# Editing a minibinder against a DUF2283 protein

The target is a bacterial DUF2283 domain-containing protein.

Target sequence: MQSTTYTYDETSDTLSISFAPGERATGVELTDHIILRINKAERRAIGMTVLDYSLVAQATEIGPRSFPLIGLMELSAEMRELVIDILRREPVNEIVALSAYTPSMSEQIPIIWLHPLTISA

Starting binder sequence: GPPPRYKAHFAPNLGDPDDPDYVLLLVYVYYDPNGPPDHYMVRMPRSDFEEIHAEVLAELEEAGLLDDEDAYNEVLGDKVVARIRANQ

The two are predicted to dock like this:
């Protein structure tokens, strides 16, 4: 009953992922393309929305595309730590991977990319 | 037109530990020299990375650029992309 569900809307090119259907959630914009929905009090993921899915999931000869988590810069330090904690754990870490770009020895910019997903027709 | 410029950086896994026999790299591709790059994740065997790294250092030493971090990342990017293409 409580399995992850994937819904792809071809018209809008939007992938919706539900970990907990029907639960109230707070939306957090991670990038221009990826929104995480969370339960703040319980510190867990409710769902994710991936806009422009065909772009975000694009296979390339080099590798998967990655995206800086620029949305985290708009959050309080407490909220940013919560979101990163959720991203590192199941079920979210089965969907996305988290890393960092280090333009200097003292600076890290968090990045995200999608694990390959299989969507049944 | 000229080929795009490449750069590569070490990209540590911030989640659960990865397989220690593999390295994660972030590869930047500058299709527009005046715009932001596209960037991609590359997972390669550590032994392959160590070979590439040694080649990068040798090239930089010959050029007198061992202390130039930007030159390192550019040469690394060129060699990583070339290795990926050779394996396809």
């Amino acid at each position: 009953m409580q399995s992850t569900t994937y819904t792809y809307d071809e018209t809008s090119d939007t992938l919706s992922i539900s970990f907990a259907p029907g639960e109230r959630a707070t939306g957090v914009e991670l990038t221009d393309h990826i929104i995480l929905r969370i339960n703040k009090a319980e510190r867990r993921a409710i769902g994710m929305t991936v806009l422009d899915y065909s772009l975000v999931a694009q296979a390339t000869e080099i590798g998967p595309r990655s995206f800086p988590l620029i949305g985290l810069m708009e959050l309080s330090a407490e909220m940013r730590e919560l979101v990163i904690d959720i991203l590192r754990r199941e079920p979210v870490n089965e969907i996305v991977a988290l890393s960092a770009y280090t333009p200097s020895m003292s600076e890290q910019i968090p990045i995200i990319w999608l694990h390959p997903l299989t969507i049944s027709a | 037109g000229p080929p795009p410029r490449y750069k590569a950086h070490f990209a540590p896994n911030l989640g659960d530990p990865d397989d220690p026999d593999y390295v994660l790299l972030l590869v930047y591709v500058y299709y527009d020299p005046n715009g932001p790059p596209d960037h991609y994740m590359v997972r390669m065997p550590r032994s392959d990375f160590e070979e590439i790294h040694a080649e990068v250092l040798a090239e930089l030493e010959e050029a007198g650029l061992l202390d130039d971090e930007d030159a390192y990342n550019e040469v690394l990017g060129d060699k990583v992309v070339a290795r990926i293409r050779a394996n396809q």

All structures and binding effects here are computed predictions, not measurements.

## Step 1: Pro12→Ala

Problem: Is Pro12→Ala, in the binder's first strand, tolerated without loss of affinity?

Solution: No, predicted affinity drops, so the starting design remains the current lead. The backbone of Pro12 hydrogen-bonds to target Ser99, whereas the alanine variant has no reliably modelled binding position. Alanine may give up proline's rigidity while offering little packing in return.

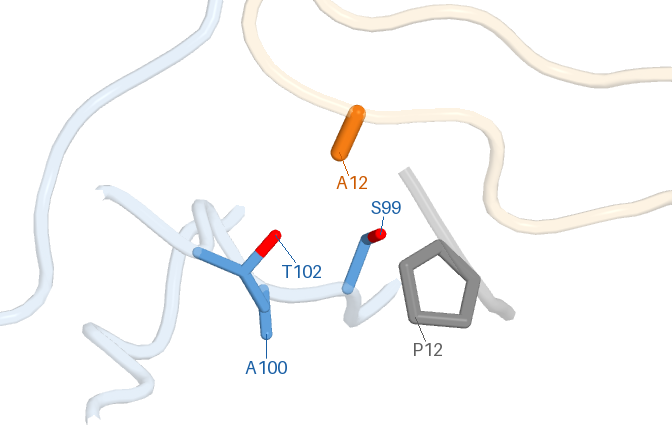
Pro12→Ala overlaid on the earlier pose, with the old side chain gray, the new one orange, and target Ser99, Ala100 and Thr102 blue. Here and below, any dashes link polar atoms that lie close in one sampled model; the discussion ignores those that don't recur across predictions.

## Step 2: Tyr40→Glu

Problem: Does Tyr40→Glu, in the third strand, give the target a stronger partner?

Solution: No, a weaker one is predicted. Tyr40 lies against target Thr60, Ile62, Gly63, Pro64 and Arg65, and with glutamate no convincing complex emerges. A charged, flexible side chain probably cannot replace the broad ring against this loop.

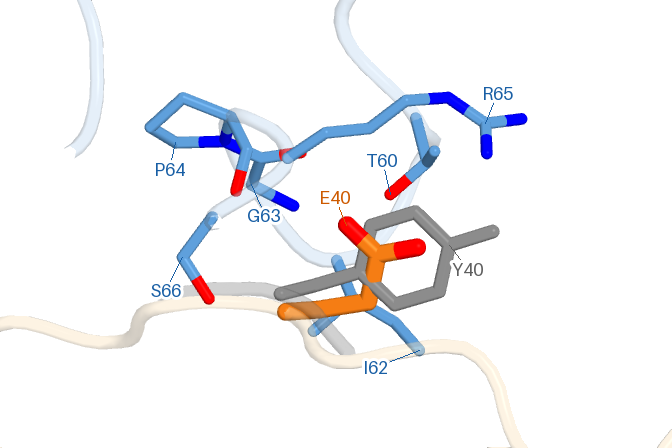
Tyr40→Glu beside target Thr60, Ile62, Pro64 and Arg65.

## Step 3: Ala11→Tyr

Problem: Would you expect Ala11→Tyr, in the first strand, to destabilise the complex?

Solution: Yes, destabilisation is predicted. Ala11 only grazes target Ser99 and Ala100, yet tyrosine leaves the binder's placement uncertain. There may be too little room for a ring beside the target strand.

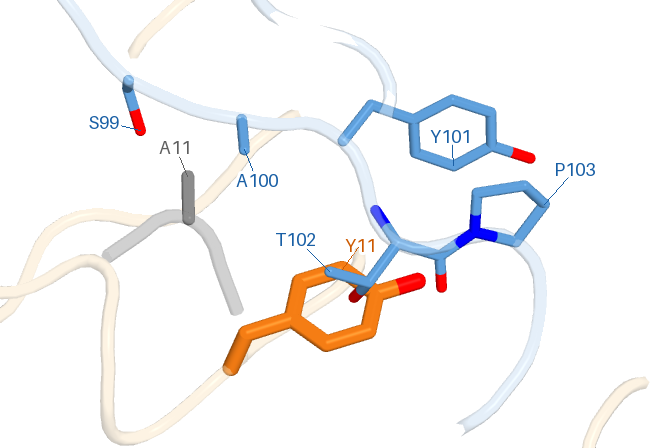
Ala11→Tyr overlaid on the earlier pose, alongside target Ser99 through Pro103.

## Step 4: Ile84→Val

Problem: How does Ile84→Val, in the second helix, affect binding?

Solution: Neutral, by prediction, so the current lead keeps Ile84. Both side chains rest against target Ile62, suggesting that isoleucine's extra carbon adds little.

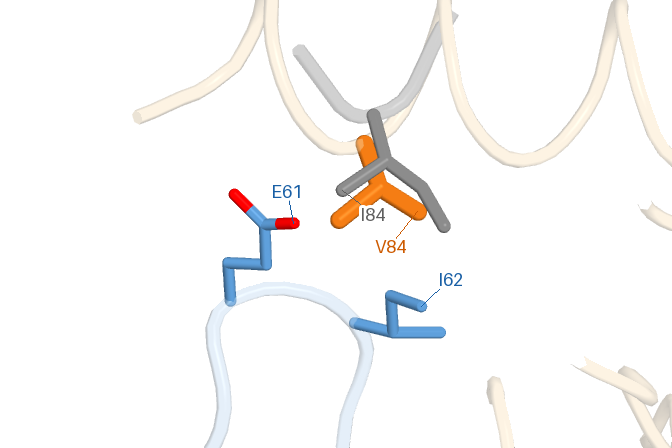
Ile84→Val near target Glu61 and Ile62.

## Step 5: Val27→Leu

Problem: Can the second strand take Val27→Leu without losing affinity?

Solution: No, computed affinity falls. Val27 sits against target Ile62, while the leucine variant cannot be placed with confidence. Both residues are hydrophobic, so the difference may lie in valine's compact, beta-branched shape, which suits strands.

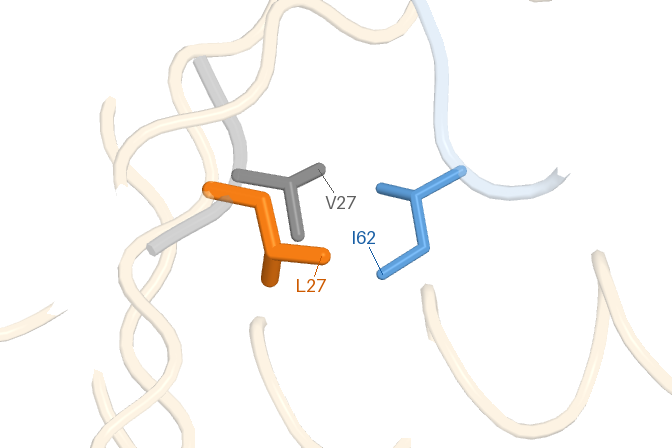
Val27→Leu beside target Ile62.

## Step 6: Val27→Trp

Problem: Does Val27→Trp make a stronger partner than the current lead?

Solution: No, it is modelled as weaker. Valine's contact with target Ile62 again gives way to an uncertain complex. Together with leucine, this suggests that the position has little spare room.

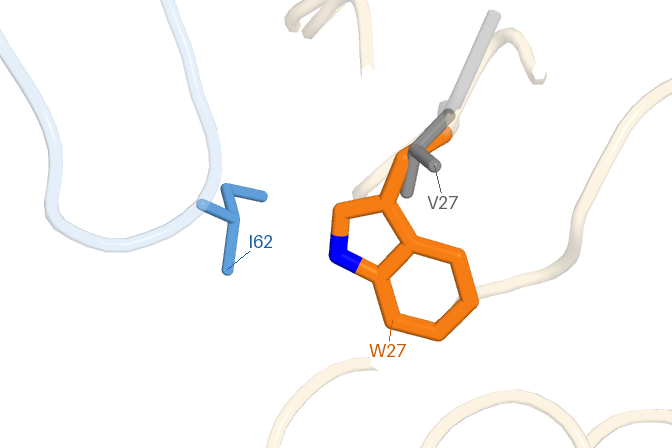
Val27→Trp beside target Ile62.

## Step 7: Asp16→Lys

Problem: Is Asp16→Lys, in the loop after the first strand, likely to destabilise the complex?

Solution: No, stabilisation is predicted, and the variant becomes the current lead. Asp16 merely brushes target Asn93, whereas Lys16 forms a salt bridge with target Glu94. A longer, positive side chain plausibly suits this acidic neighbour better than a short, negative one.

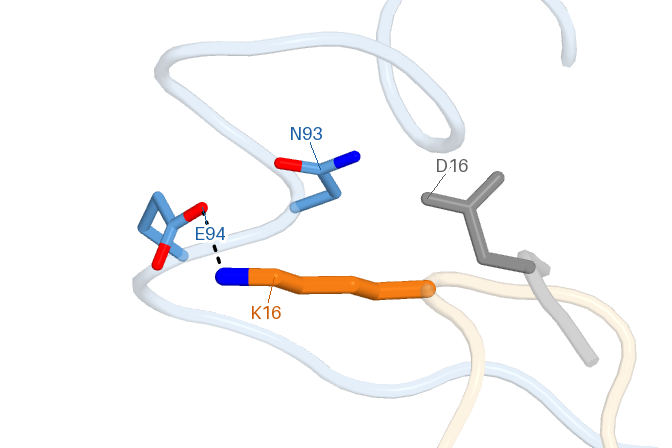
Asp16→Lys near target Asn93 and Glu94.

## Step 8: Arg85→Pro

Problem: What is the effect on binding of Arg85→Pro, in the second helix?

Solution: Negative, as computed. Arg85 makes a salt bridge with target Glu61, and the proline variant finds no dependable binding arrangement. Proline removes the charge and tends to disrupt helices, and either could be responsible.

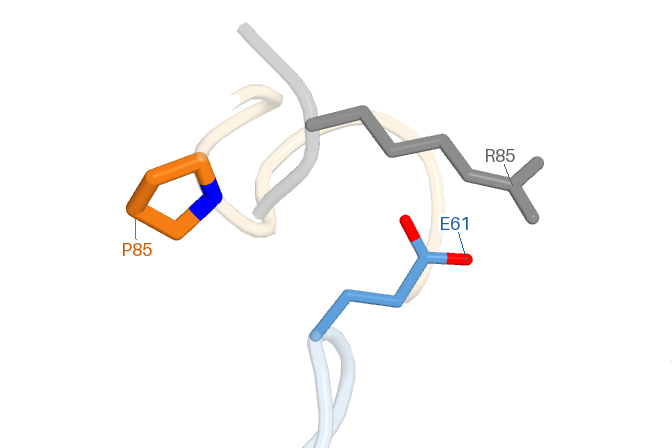
Arg85→Pro overlaid on the earlier pose, near target Glu61.

## Step 9: Met41→Trp

Problem: Is Met41→Trp, in the third strand, tolerated with affinity intact?

Solution: No, a loss is predicted. Met41 nestles against target Ser66, Ile111 and Trp113. Tryptophan keeps the backbone hydrogen bond to target Pro64 but packs only against Trp113, which binder Leu24 stops contacting. Flexible methionine probably follows this surface better than a rigid ring.

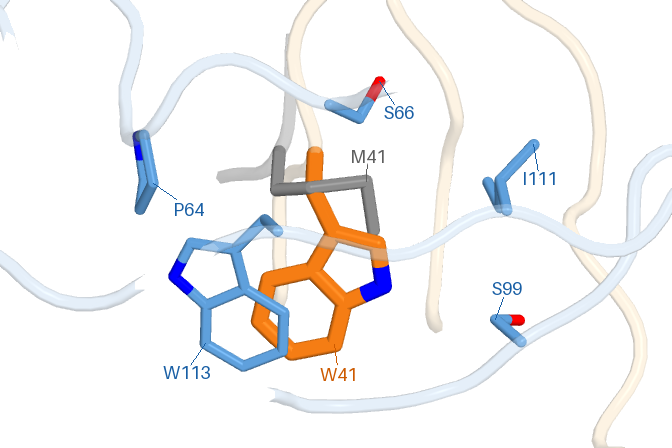
Met41→Trp among target Pro64, Ser66, Ile111 and Trp113.

## Step 10: Tyr40→Ser

Problem: Could you check whether Tyr40→Ser gives the target a stronger partner?

Solution: It gives a weaker one, by prediction. Serine hydrogen-bonds to target Thr60 and touches Ile62, but surrenders the rest of tyrosine's coverage of that loop. Binder Ala11 and Val81 gain contacts while His39 and Val42 lose some. As with glutamate, the missing ring seems the likeliest cause.

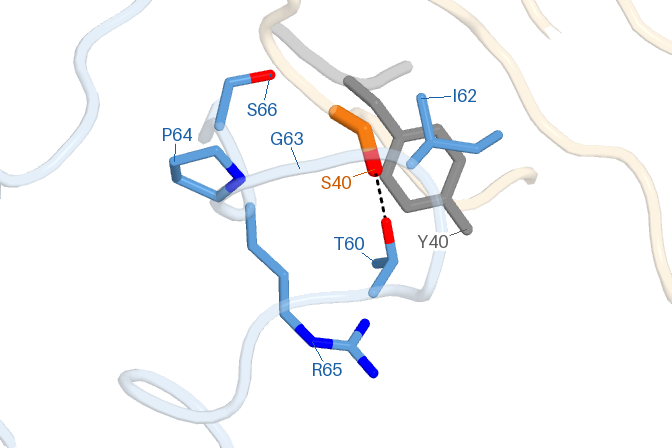
Tyr40→Ser beside target Thr60, Ile62, Pro64 and Arg65.

## Step 11: Gly15→Trp

Problem: Would you expect the loop edit Gly15→Trp to destabilise the complex?

Solution: Yes, the modelled complex is less stable. Glycine hardly meets target Leu98, while tryptophan packs against target Ala97, Leu98 and Trp113. However, binder Lys16 loses its salt bridge with target Glu94. That loss, or reduced backbone freedom, may outweigh the new packing.

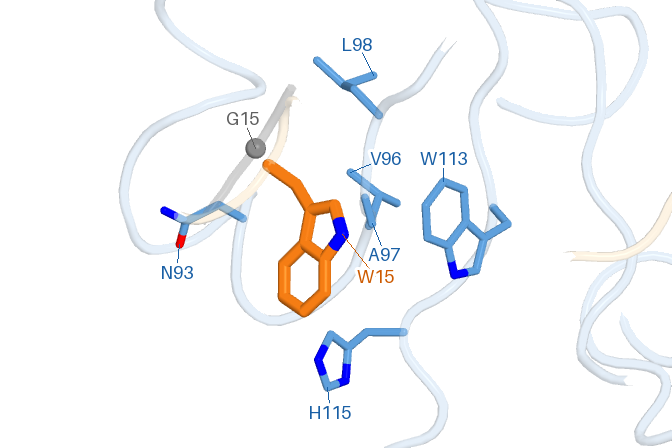
Gly15→Trp near target Ala97, Leu98 and Trp113.

## Step 12: Leu24→Met

Problem: What does Leu24→Met, in the second strand, do to binding?

Solution: Negative is the prediction. Both residues lean on target Trp113, although binder His39 loses its contact with target Phe67. The contacts at the edited position do not explain the result.

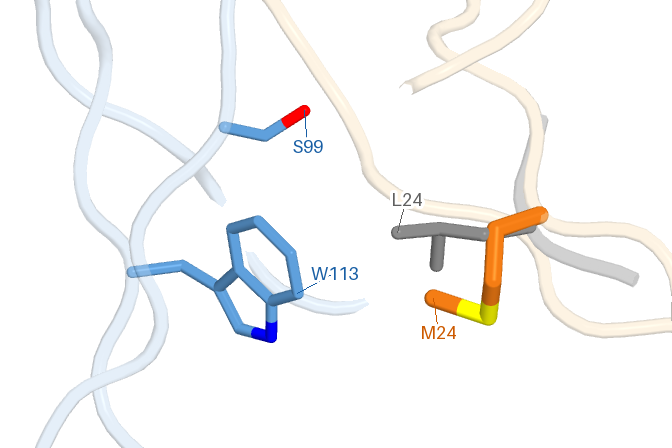
Leu24→Met near target Ser99 and Trp113.

## Step 13: Lys16→Tyr

Problem: Does the loop tolerate Lys16→Tyr without loss of affinity?

Solution: No, predicted affinity declines. The salt bridge to target Glu94 disappears, and tyrosine only skims target Arg88 and Asn93. Binder His39 also parts from target Phe67. A neutral ring apparently cannot stand in for the charge.

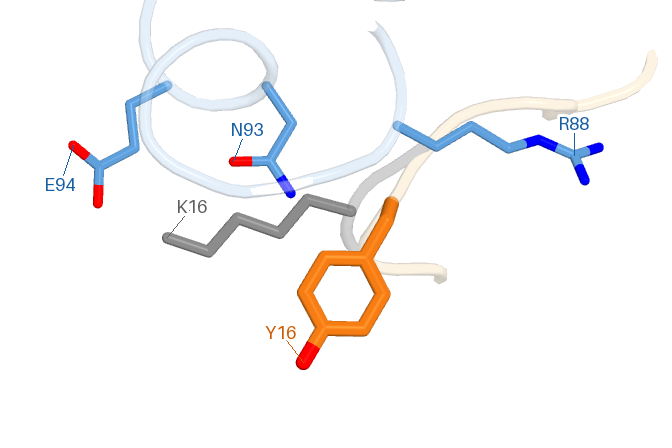
Lys16→Tyr near target Arg88, Asn93 and Glu94.

## Step 14: Lys16→Gly

Problem: Does Lys16→Gly offer the target a stronger partner?

Solution: No, a weaker one is expected, so Lys16 stays. Glycine gives up the bridge to target Glu94 and makes no lasting contact. Binder Leu24 and His39 also lose packing against target Trp113 and Pro68, respectively. A looser loop may compound the loss of charge.

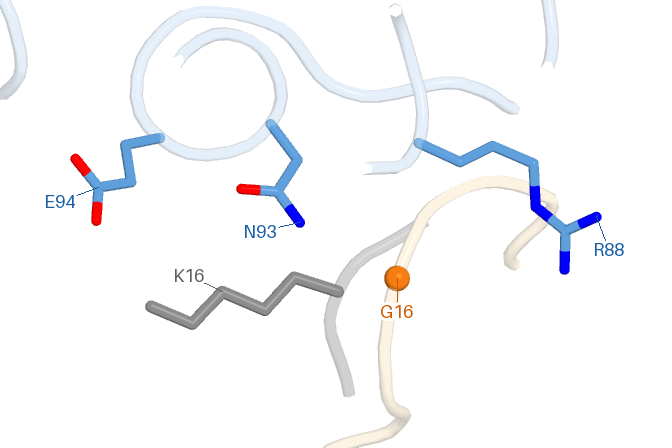
Lys16→Gly near target Arg88, Asn93 and Glu94.

## Step 15: Leu26→Val

Problem: Should Leu26→Val, in the second strand, destabilise the complex?

Solution: No, a large stabilisation is predicted, and Val26 joins Lys16 in the current lead. Leucine contacts target Tyr101 and Ile111, but valine keeps only Tyr101, and binder His39 loses its packing against target Pro68. These contacts do not account for the gain. Valine's preference for strands is one possible reason.

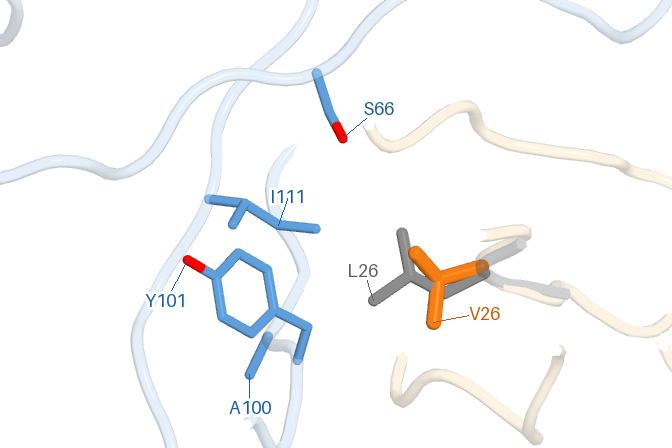
Leu26→Val near target Tyr101 and Ile111.

## Step 16: Pro12→Trp

Problem: What is the effect of Pro12→Trp on binding?

Solution: Positive, as modelled, and Trp12 is carried forward. In the current lead, proline touches target Ala100 and hydrogen-bonds through its backbone to Ser99. Tryptophan instead pairs backbone to backbone with target Ala100 and spreads over Ala100, Tyr101, Thr102 and Gln108.

Nearby, binder Phe10 gains a backbone hydrogen bond with target Thr102, and binder His9 and Ala11 gain packing, although binder His39 loses some contacts with target Ser66 and Phe67. Unlike proline, tryptophan has a backbone NH available for strand pairing. So does alanine, which fares worse in the starting design, so the large ring probably matters too.

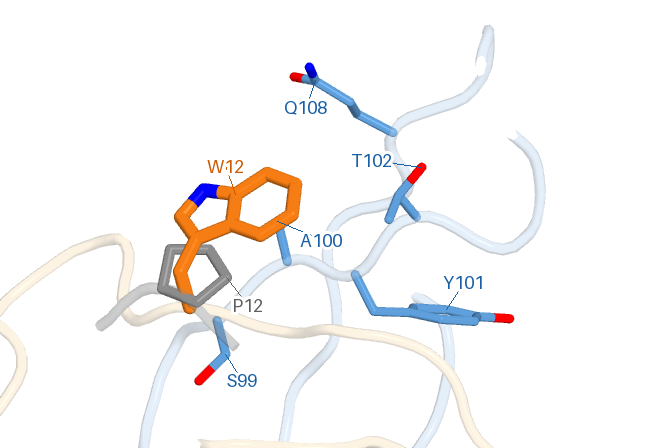
Pro12→Trp beside target Ala100, Tyr101, Thr102 and Gln108.

## Step 17: Leu24→Tyr

Problem: Is Leu24→Tyr tolerated without loss of affinity?

Solution: No, computed affinity decreases. Leu24 now only just reaches target Ser99 and Trp113, and tyrosine holds no consistent contact. Binder Met41 also loses its packing against target Ser66 and Ile111, so the ring may disturb the neighbouring strand.

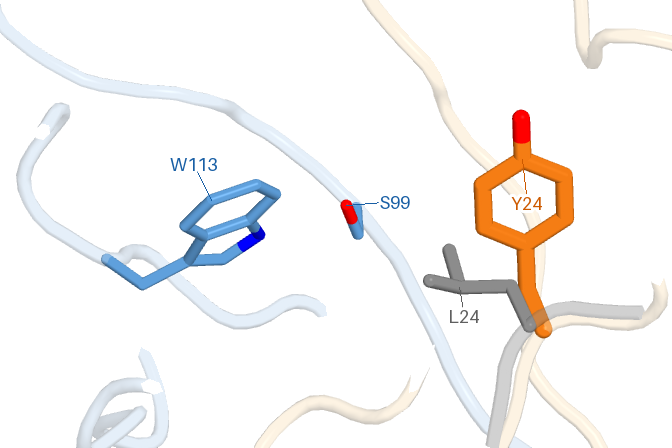
Leu24→Tyr near target Ser99 and Trp113.

## Step 18: Tyr28→Glu

Problem: Does Tyr28→Glu, in the second strand, make a stronger partner than the current lead?

Solution: Yes, a stronger partner is predicted, and the edit is kept. Tyr28 packs against and hydrogen-bonds to target Tyr101, which glutamate scarcely touches. Meanwhile, binder His9 gains packing and a hydrogen bond with target Thr102, and binder Val26 reaches target Ile111. Removing the ring may let these neighbours settle closer.

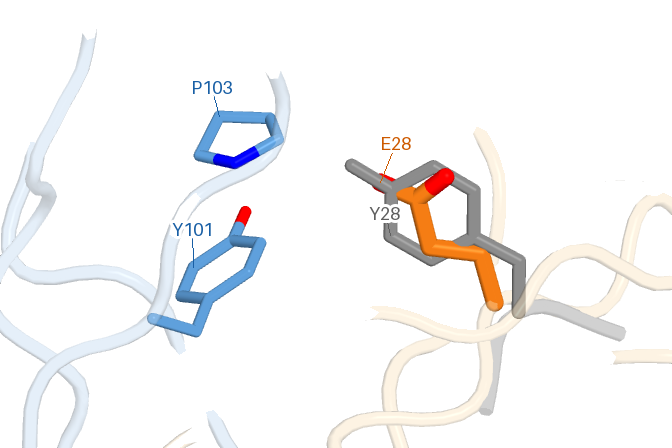
Tyr28→Glu near target Tyr101 and Pro103.

## Step 19: His9→Ser

Problem: Would you expect His9→Ser, in the first strand, to destabilise the complex?

Solution: No, predicted stability stays about the same, and the current lead keeps His9. Histidine lies along target Tyr101, Thr102 and Pro103 and hydrogen-bonds to the Thr102 backbone, while serine makes only glancing contact. New hydrogen bonds from binder His39 to target Tyr101, and from binder Asn73 to the backbone of target Pro103, may compensate.

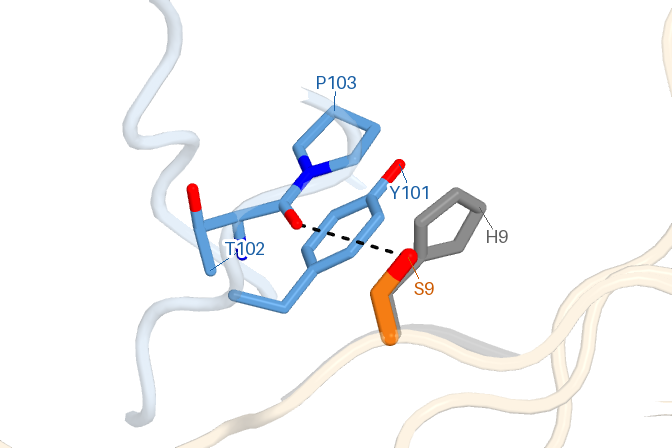
His9→Ser beside target Tyr101, Thr102 and Pro103.

## What this target wants from a binder

The best design comes from step 18. It carries Pro12→Trp, Asp16→Lys, Leu26→Val and Tyr28→Glu, and is predicted to bind far better than the start, with a confidently modelled interface.

Final binder sequence: GPPPRYKAHFAWNLGKPDDPDYVLLVVEVYYDPNGPPDHYMVRMPRSDFEEIHAEVLAELEEAGLLDDEDAYNEVLGDKVVARIRANQ

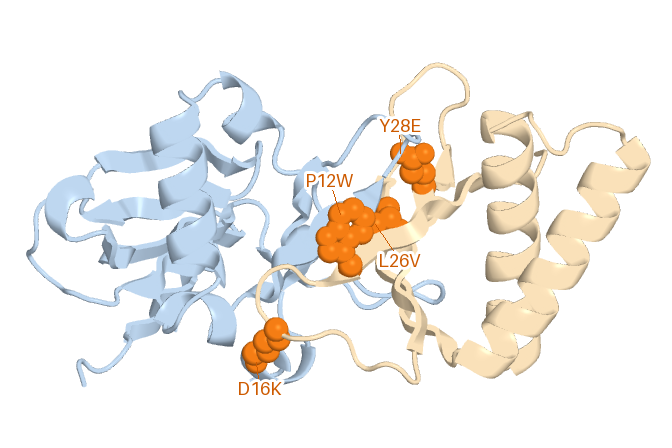
The whole final complex, with the target pale blue, the binder pale orange and side chains that differ from the start as orange spheres.

Along target Leu98 to Thr102, the predictions favor backbone pairing through binder Phe10, Trp12 and Leu14, with a large aromatic at position 12. Nearby, they prefer the binder's smaller Ala11, Gly15, Val26 and Glu28 to the bulkier alternatives tried. They also favor a positive charge at binder position 16, although its salt bridge to target Glu94 is not among the final design's contacts.

Around target Thr60 to Ser66, they favor backbone pairing through binder His39 and Met41, an aromatic ring at position 40, and flexible methionine reaching target Ile111 and Trp113. The binder's aliphatic Val27, Val42 and Ile84 gather around target Ile62, while binder Asp38 and Arg85 complement the charges of target Arg65 and Glu61.

The predictions argue against enlarging binder positions 11, 15, 27 or 41, exchanging Leu24 for methionine or tyrosine, removing the ring at 40 or the positive charge at 16, and placing proline at 85. Extra contacts at one position are an unreliable guide, so each edit is best judged across the whole interface.